Designing a minibinder for a glutathione transferase

The surface this binder covers, on a glutathione transferase from Pseudomonadota, combines helices with proline-rich loops and mixes nonpolar and charged side chains. Every structure and change in binding described here is a computational prediction, not an experimental observation.

Target sequence: MTVRVVSATRNGRTRMPALEIIGVPQSNYVWVVRMVCEEKGVPYAHTPERPHTAEVDAIHPFGKIPVMRHGEVTLCESKAIATYIDRVFDGPKVIPDDPKLAAQVEQWVSLGNVEFDKVMIRQYVVGYAFPKDGKPDMAAIGEAAAKMKPQIAVLDRAVAGTGHLAGDSFTLADINILPMLFYVNRFEEGKAMLAGAKNLSAYMERHFARPSFQKSKPPPPKT

Starting 63-residue binder: MREKLSPDDLFFLSMSELYKVSNDPSIDRAEARRKFRKEMGDRTDFTAEEIDYMYDFQFEFLR

Folding the sequences together gives this model.
Amino acid sequence: MTVRVVSATRNGRTRMPALEIIGVPQSNYVWVVRMVCEEKGVPYAHTPERPHTAEVDAIHPFGKIPVMRHGEVTLCESKAIATYIDRVFDGPKVIPDDPKLAAQVEQWVSLGNVEFDKVMIRQYVVGYAFPKDGKPDMAAIGEAAAKMKPQIAVLDRAVAGTGHLAGDSFTLADINILPMLFYVNRFEEGKAMLAGAKNLSAYMERHFARPSFQKSKPPPPKT
Amino acid sequence: MREKLSPDDLFFLSMSELYKVSNDPSIDRAEARRKFRKEMGDRTDFTAEEIDYMYDFQFEFLR
């Protein structure tokens, strides 16, 4: 039985509430939530917004993105938002019902958010994107590159069997890591290490081609 | 007078401002850069050189 959200009227709105995802599209965690929506065929409104604005602070106790609004429901944390969307809306499941596979998905999401993000995004990508003293932070970049090598080896081994992180289907575990890998792959050290990781290279080539990934990818600059 | 922001907040502020100016169809790239420089200069301690680097970053690394 599919559970449907039954909207309530508020301030003159009469129908199904729009699912609203709030946060700048360049955030890897905003991208995760948008990719979940695209995988499931769930329509949503996307409001680009930075951390620590009034709208974000109203939902996230620490002013972080993404946040979600769906009628009277508000949520923060990309994992919680993804879980809500997966349970509430029809479409392909991104978190399997099988408890063992669901636990493996959660394990990979937790590793992504705690271990991989810290190095891949917060040290490596930020080192390139966020100047320090007028330049990319090459000390942080070098240290991050050294730390990424064993992380890439872990991921390469993990996808070798089925081409997925958890079981034999595309899950939130894959959705959560793909934006991080995309960003790492944009810079010289990360691109070289990923090219040398044969299973992870094939994994990225396969899944970057997914319509859900392409439709949720941050838009390129138009100007 | 500027609010002191964490490194994460500065990163997402810059990305938000880049998104706004880069997707405004009414302006060209030179005007988009000038608007970005003004917004970041008014709200952060980044130098003009650093602001220009962040602007150019999006065209080489986010595509």

Each design is compared with the parent, the best design so far. Residues belong to the binder unless identified as the target's.

1. What does Phe12→Leu + Phe61→Leu do to the starting binder? Computed binding goes up. The start has no reliable pose, but now Leu12, in helix 1, rests against target Ser27, Pro51 and Ile65, and Leu61, in helix 3, against target Tyr183 and Phe187. Leucine may fit where a rigid ring does not, though neither edit is tested alone. This design becomes the parent.

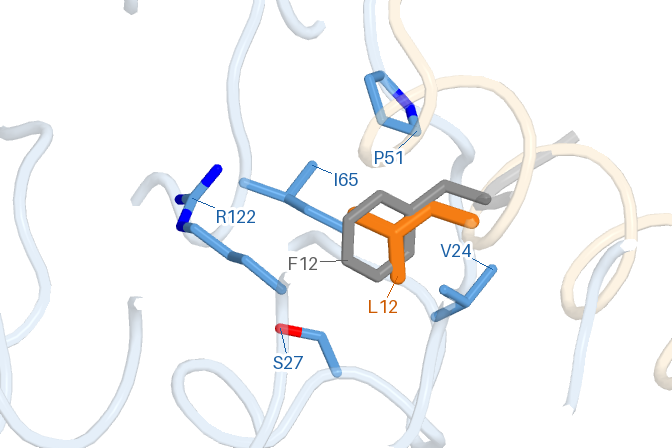
Phe12→Leu, with the old side chain gray, the new one orange, and target residues including Ser27, Pro51 and Ile65 blue. Here and below, any dashes link polar atoms that lie close in one sampled model; the text counts only contacts that most of the models share.

2. How does Ser14→Asp fare? The predicted effect is negative, so serine stays. In helix 1, Ser14 only grazes target Phe130; with aspartate, the binder cannot be placed reliably. A charge beside that nonpolar ring may be costly to shield from water.

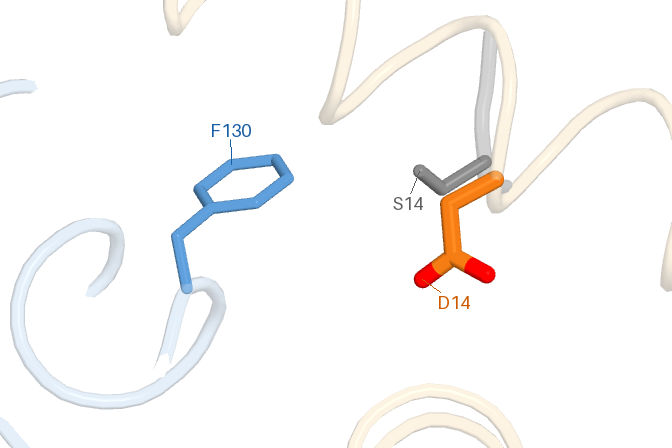
Ser14→Asp beside target Phe130.

3. What follows from Phe46→Ile, in a binder loop? Predicted binding is weaker, and the edit is dropped. Phe46 lies against target Phe130, whereas isoleucine leaves the pose uncertain. A branched side chain probably cannot replace the contact between aromatic rings.

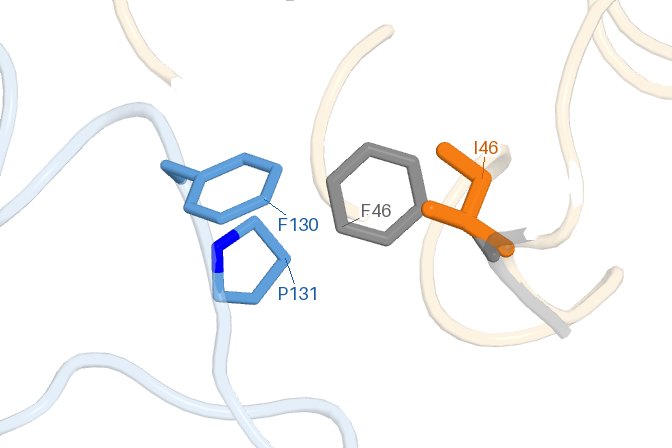
Phe46→Ile near target Phe130 and Pro131.

4. Does Met54→Leu, in helix 3, help or hurt? It is computed to be favorable and is kept. Methionine touches target Phe130 and Pro131, leucine only Phe130. Elsewhere, the Met15 backbone gains a hydrogen bond to target Gln26, while Glu50 loses one to target Gly134 and Leu62 leaves target Gln26. The less flexible leucine may reseat the binder, but these mixed changes give no clear explanation.

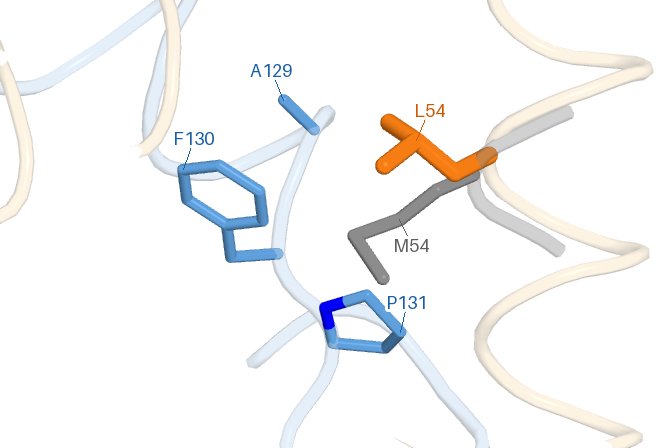
Met54→Leu with target Ala129, Phe130 and Pro131.

5. What happens with Pro7→Tyr, in helix 1? Computed binding goes down sharply, so proline stays. Tyrosine presses against target Val126 and Phe130, which proline merely brushes, and Leu61 engages target Arg186, though Ser16 leaves target Val24. The contacts do not explain so large a drop; proline may help start the helix.

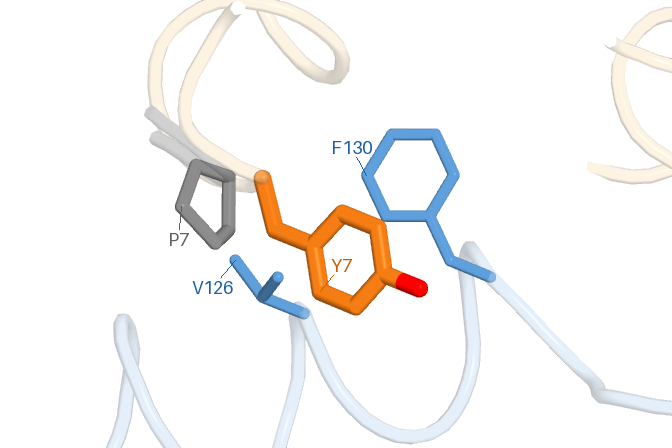
Pro7→Tyr beside target Val126 and Phe130.

6. How does Phe11→Ile + Met15→Leu, both in helix 1, compare with the parent? Predicted binding is much weaker, and neither edit is kept. Ile11 retains target Ala129 and Phe130 but loses Val126. Leu15 still touches target Gln26, without the backbone hydrogen bond, and Asp9 loses its salt bridge to target Lys64. Shorter, branched side chains may lack the necessary reach, though either edit could be responsible.

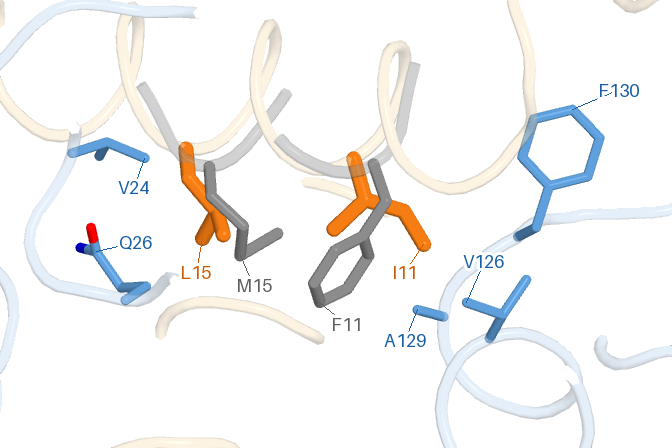
Phe11→Ile + Met15→Leu with target Val24, Gln26, Val126, Ala129 and Phe130.

7. What does lengthening an acid through Asp8→Glu do? Its predicted effect is negative, and the parent stands. Either acid forms a salt bridge from helix 1 to target Arg122, but with glutamate the Met15 backbone loses its hydrogen bond to target Gln26. The extra length may nudge the helix out of position.

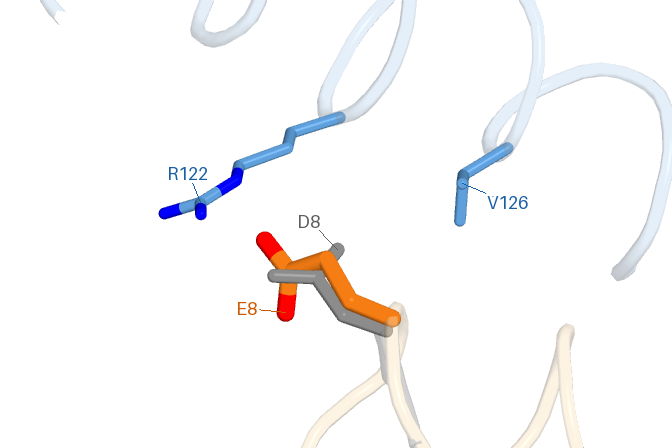
Asp8→Glu near target Arg122 and Val126.

8. What comes of Phe11→Gln? It is computed to be strongly unfavorable and is discarded. Phe11 covers target Val126, Ala129 and Phe130, while glutamine yields no dependable pose. A polar amide probably suits this hydrophobic patch poorly.

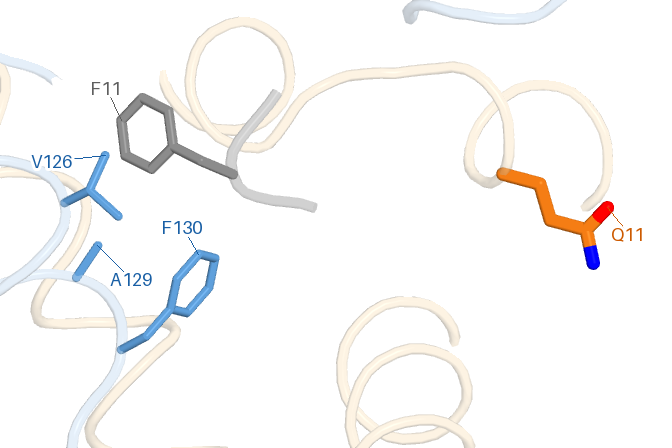
Phe11→Gln, overlaid on the parent's pose, with target Val126, Ala129 and Phe130.

9. Which way does Tyr19→Ile + Asn23→Phe move computed binding? It goes far down, and the parent stays. Late in helix 1, Tyr19 contacts target Pro25, Pro48 and Pro219, while Asn23 skims target Pro219 and Pro220. The edited binder has no reliable placement. Aromatic rings stack well on prolines, so losing tyrosine may matter, but so may crowding at position 23.

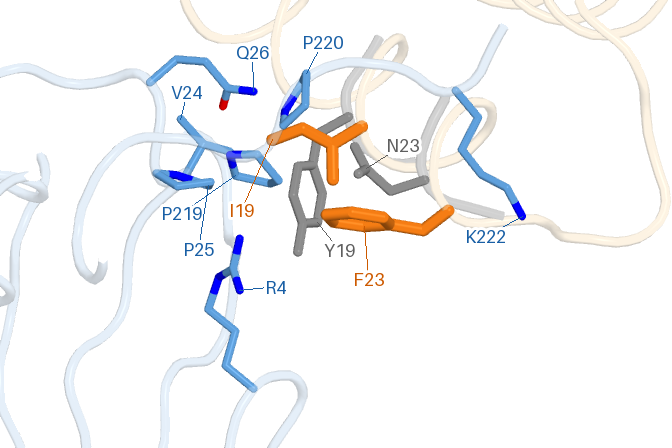
Tyr19→Ile + Asn23→Phe among target residues including Pro25, Pro219 and Pro220.

10. What is the effect of Ser22→Asn, also in helix 1? Predicted binding is stronger, making this the parent. Asparagine keeps serine's contact with target Pro221 and adds a hydrogen bond to the backbone of target Lys222, plausibly because its amide reaches farther. Tyr53 also gains contact with target Ala129.

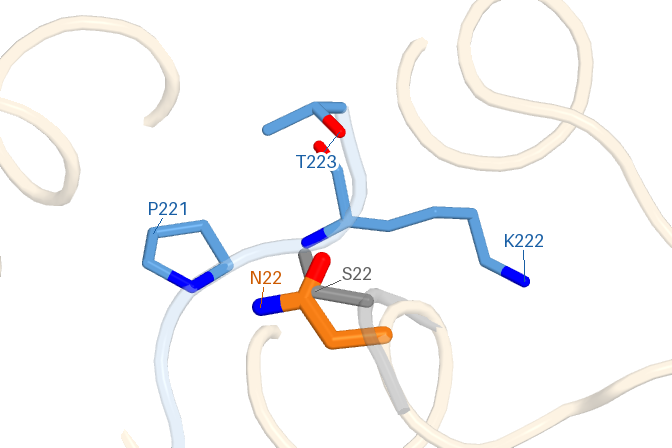
Ser22→Asn beside target Pro221, Lys222 and Thr223.

11. How does Ser16→Tyr + Arg63→Ala turn out? The predicted effect is positive, and both edits carry forward. In helix 1, Ser16 touches only target Arg50, whereas tyrosine also spreads over target Val24, Pro48 and Glu49. Terminal residue 63 keeps its backbone hydrogen bond to target Arg186, and Leu61 gains one. Broader packing may help, as may removing a positive charge near that arginine; this design cannot separate them.

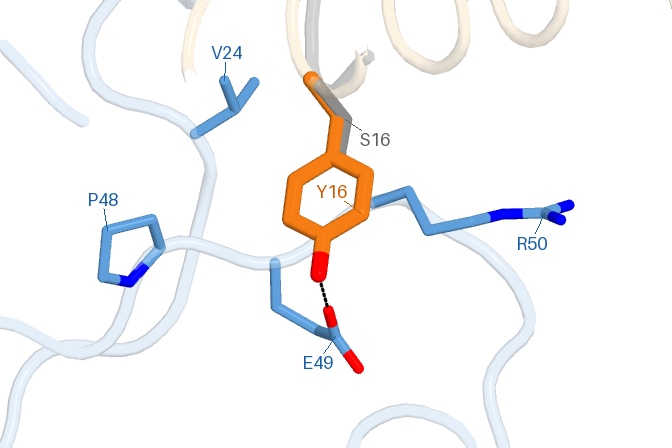
Ser16→Tyr with target Val24, Pro48, Glu49 and Arg50.

12. What about Tyr16→Phe + Phe59→Arg? Computed binding goes down, so both are dropped. Without the hydroxyl, residue 16 loses target Val24. Arg59, in helix 3, keeps contact with target Pro221 and adds a hydrogen bond to the backbone of target Lys222. Among other shifts, Gln58 leaves target Pro221 and Glu60 leaves target Phe187. The losses seem to outweigh the gains, with neither edit isolated.

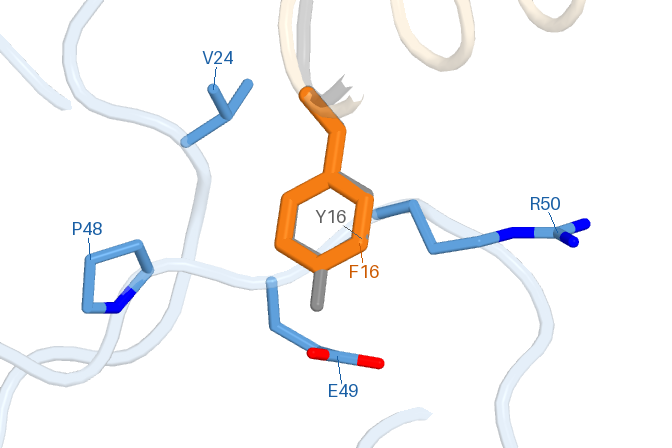
Tyr16→Phe with target Val24, Pro48, Glu49 and Arg50.

13. Where does Gln58→Trp, in helix 3, lead? Predicted binding is far weaker, and glutamine stays. The side chain trades target Pro221 for target Gln26. Despite gains elsewhere, Glu3 loses its salt bridge to target Arg50, Leu13 leaves that arginine, and Asp9 no longer leans on target His52. The bulky ring may push helix 1 away from this target loop.

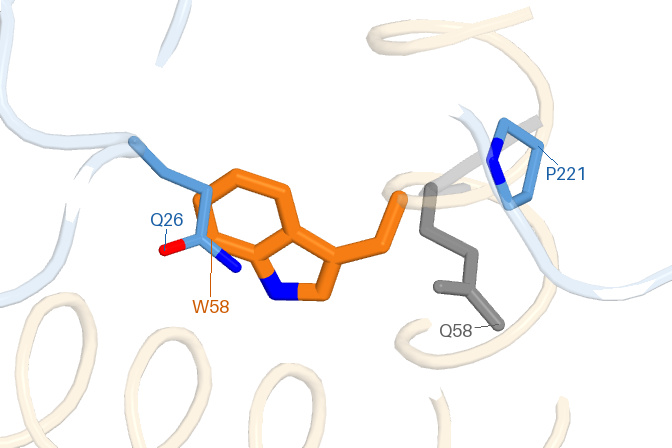
Gln58→Trp near target Gln26 and Pro221.

14. What results from Asp9→Glu + Ile27→Pro? The pair is computed to be unfavorable and is set aside. In helix 1, Glu9 still hydrogen-bonds to target His52 but loses target Pro51 and the salt bridge to target Lys64. Loop residue 27 and Asn22 both lose hydrogen bonds to target Lys222. The longer acid may fit poorly, or proline, which lacks a backbone NH, may disturb the loop.

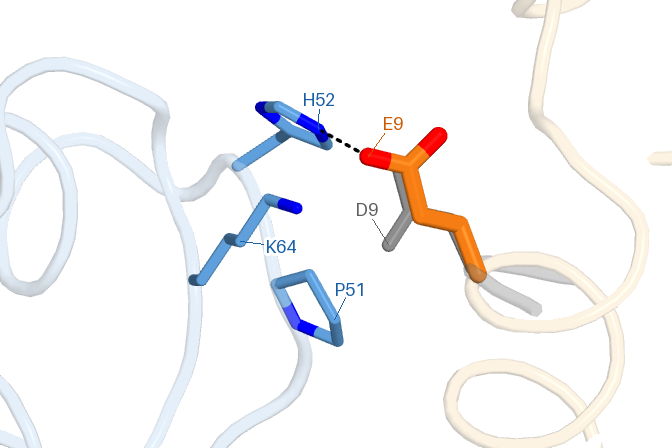
Asp9→Glu beside target Pro51, His52 and Lys64.

15. How does the binder respond to Asp9→Gly + Leu13→Lys? The predicted effect is strongly negative, and the parent stands. Asp9 engages target Pro51, His52 and Lys64, and Leu13 lies along target Arg50; after the edits, no trustworthy pose emerges. Glycine removes the acid and may loosen helix 1, while lysine may repel the arginine. Either could contribute.

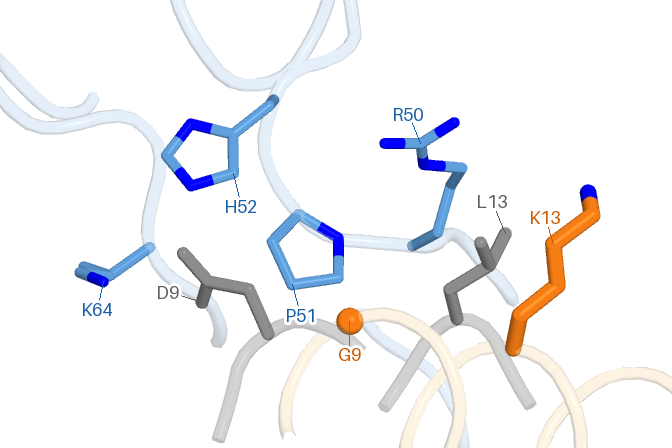
Asp9→Gly + Leu13→Lys, overlaid on the parent's pose, with target Arg50, Pro51, His52 and Lys64.

16. What does Met15→Ala change? Computed binding goes down, so methionine stays. Alanine keeps the contact and backbone hydrogen bond with target Gln26 but cannot reach target Val24, and helix 3 both gains and loses contacts. Methionine's long side chain probably supplies useful packing.

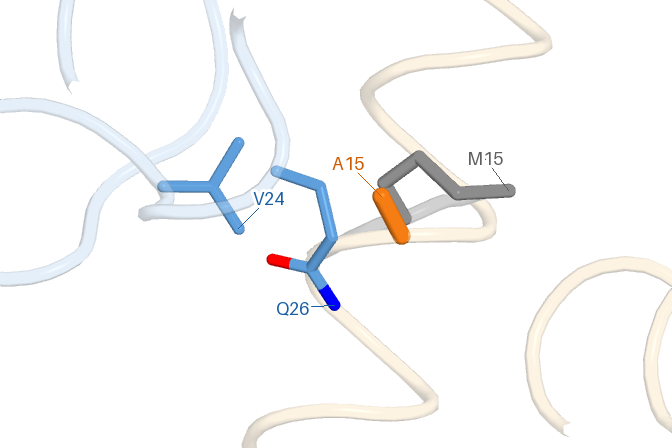
Met15→Ala near target Val24 and Gln26.

Design 11 is the best overall, carrying Phe12→Leu + Ser16→Tyr + Ser22→Asn + Met54→Leu + Phe61→Leu + Arg63→Ala. Its predicted binding is much stronger than the starting binder's, and its interface is modelled with confidence.

Final sequence: MREKLSPDDLFLLSMYELYKVNNDPSIDRAEARRKFRKEMGDRTDFTAEEIDYLYDFQFELLA

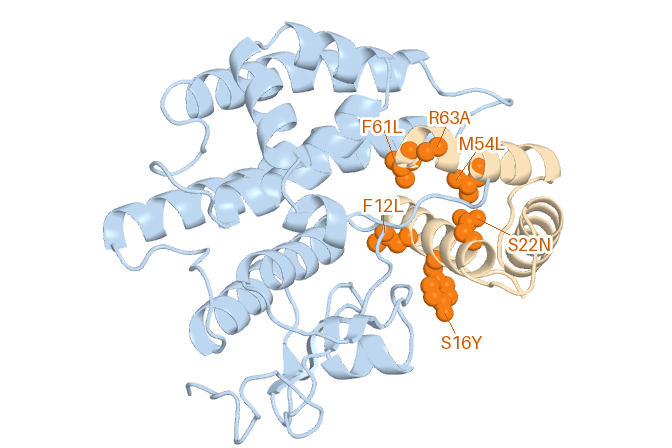
The final complex, with the target pale blue, the binder pale orange, and side chains that differ from the start as orange spheres.

Against this target, the predictions favor an interface carried by helix 1 and supported by helix 3. The hydrophobic patch around target Phe130 suits aromatic Phe11 and Phe46 alongside Leu54. The target loops around Gln26 and Arg50 take nonpolar Leu12, Leu13 and Met15 and the rings of Tyr16 and Tyr19, while Leu61 meets target Tyr183 and Phe187. Short acids at positions 8 and 9 pair with target Arg122 and Lys64, and the Asn22 amide reaches the backbone of target Lys222. The preferences at positions 9, 12, 13, 16, 19 and 61 rest only on paired edits.

The predictions disfavor polar substitutions beside target Phe130, longer interface acids, a shorter side chain at position 15, and bulky rings at positions 7 and 58. Added contact alone does not ensure stronger predicted binding.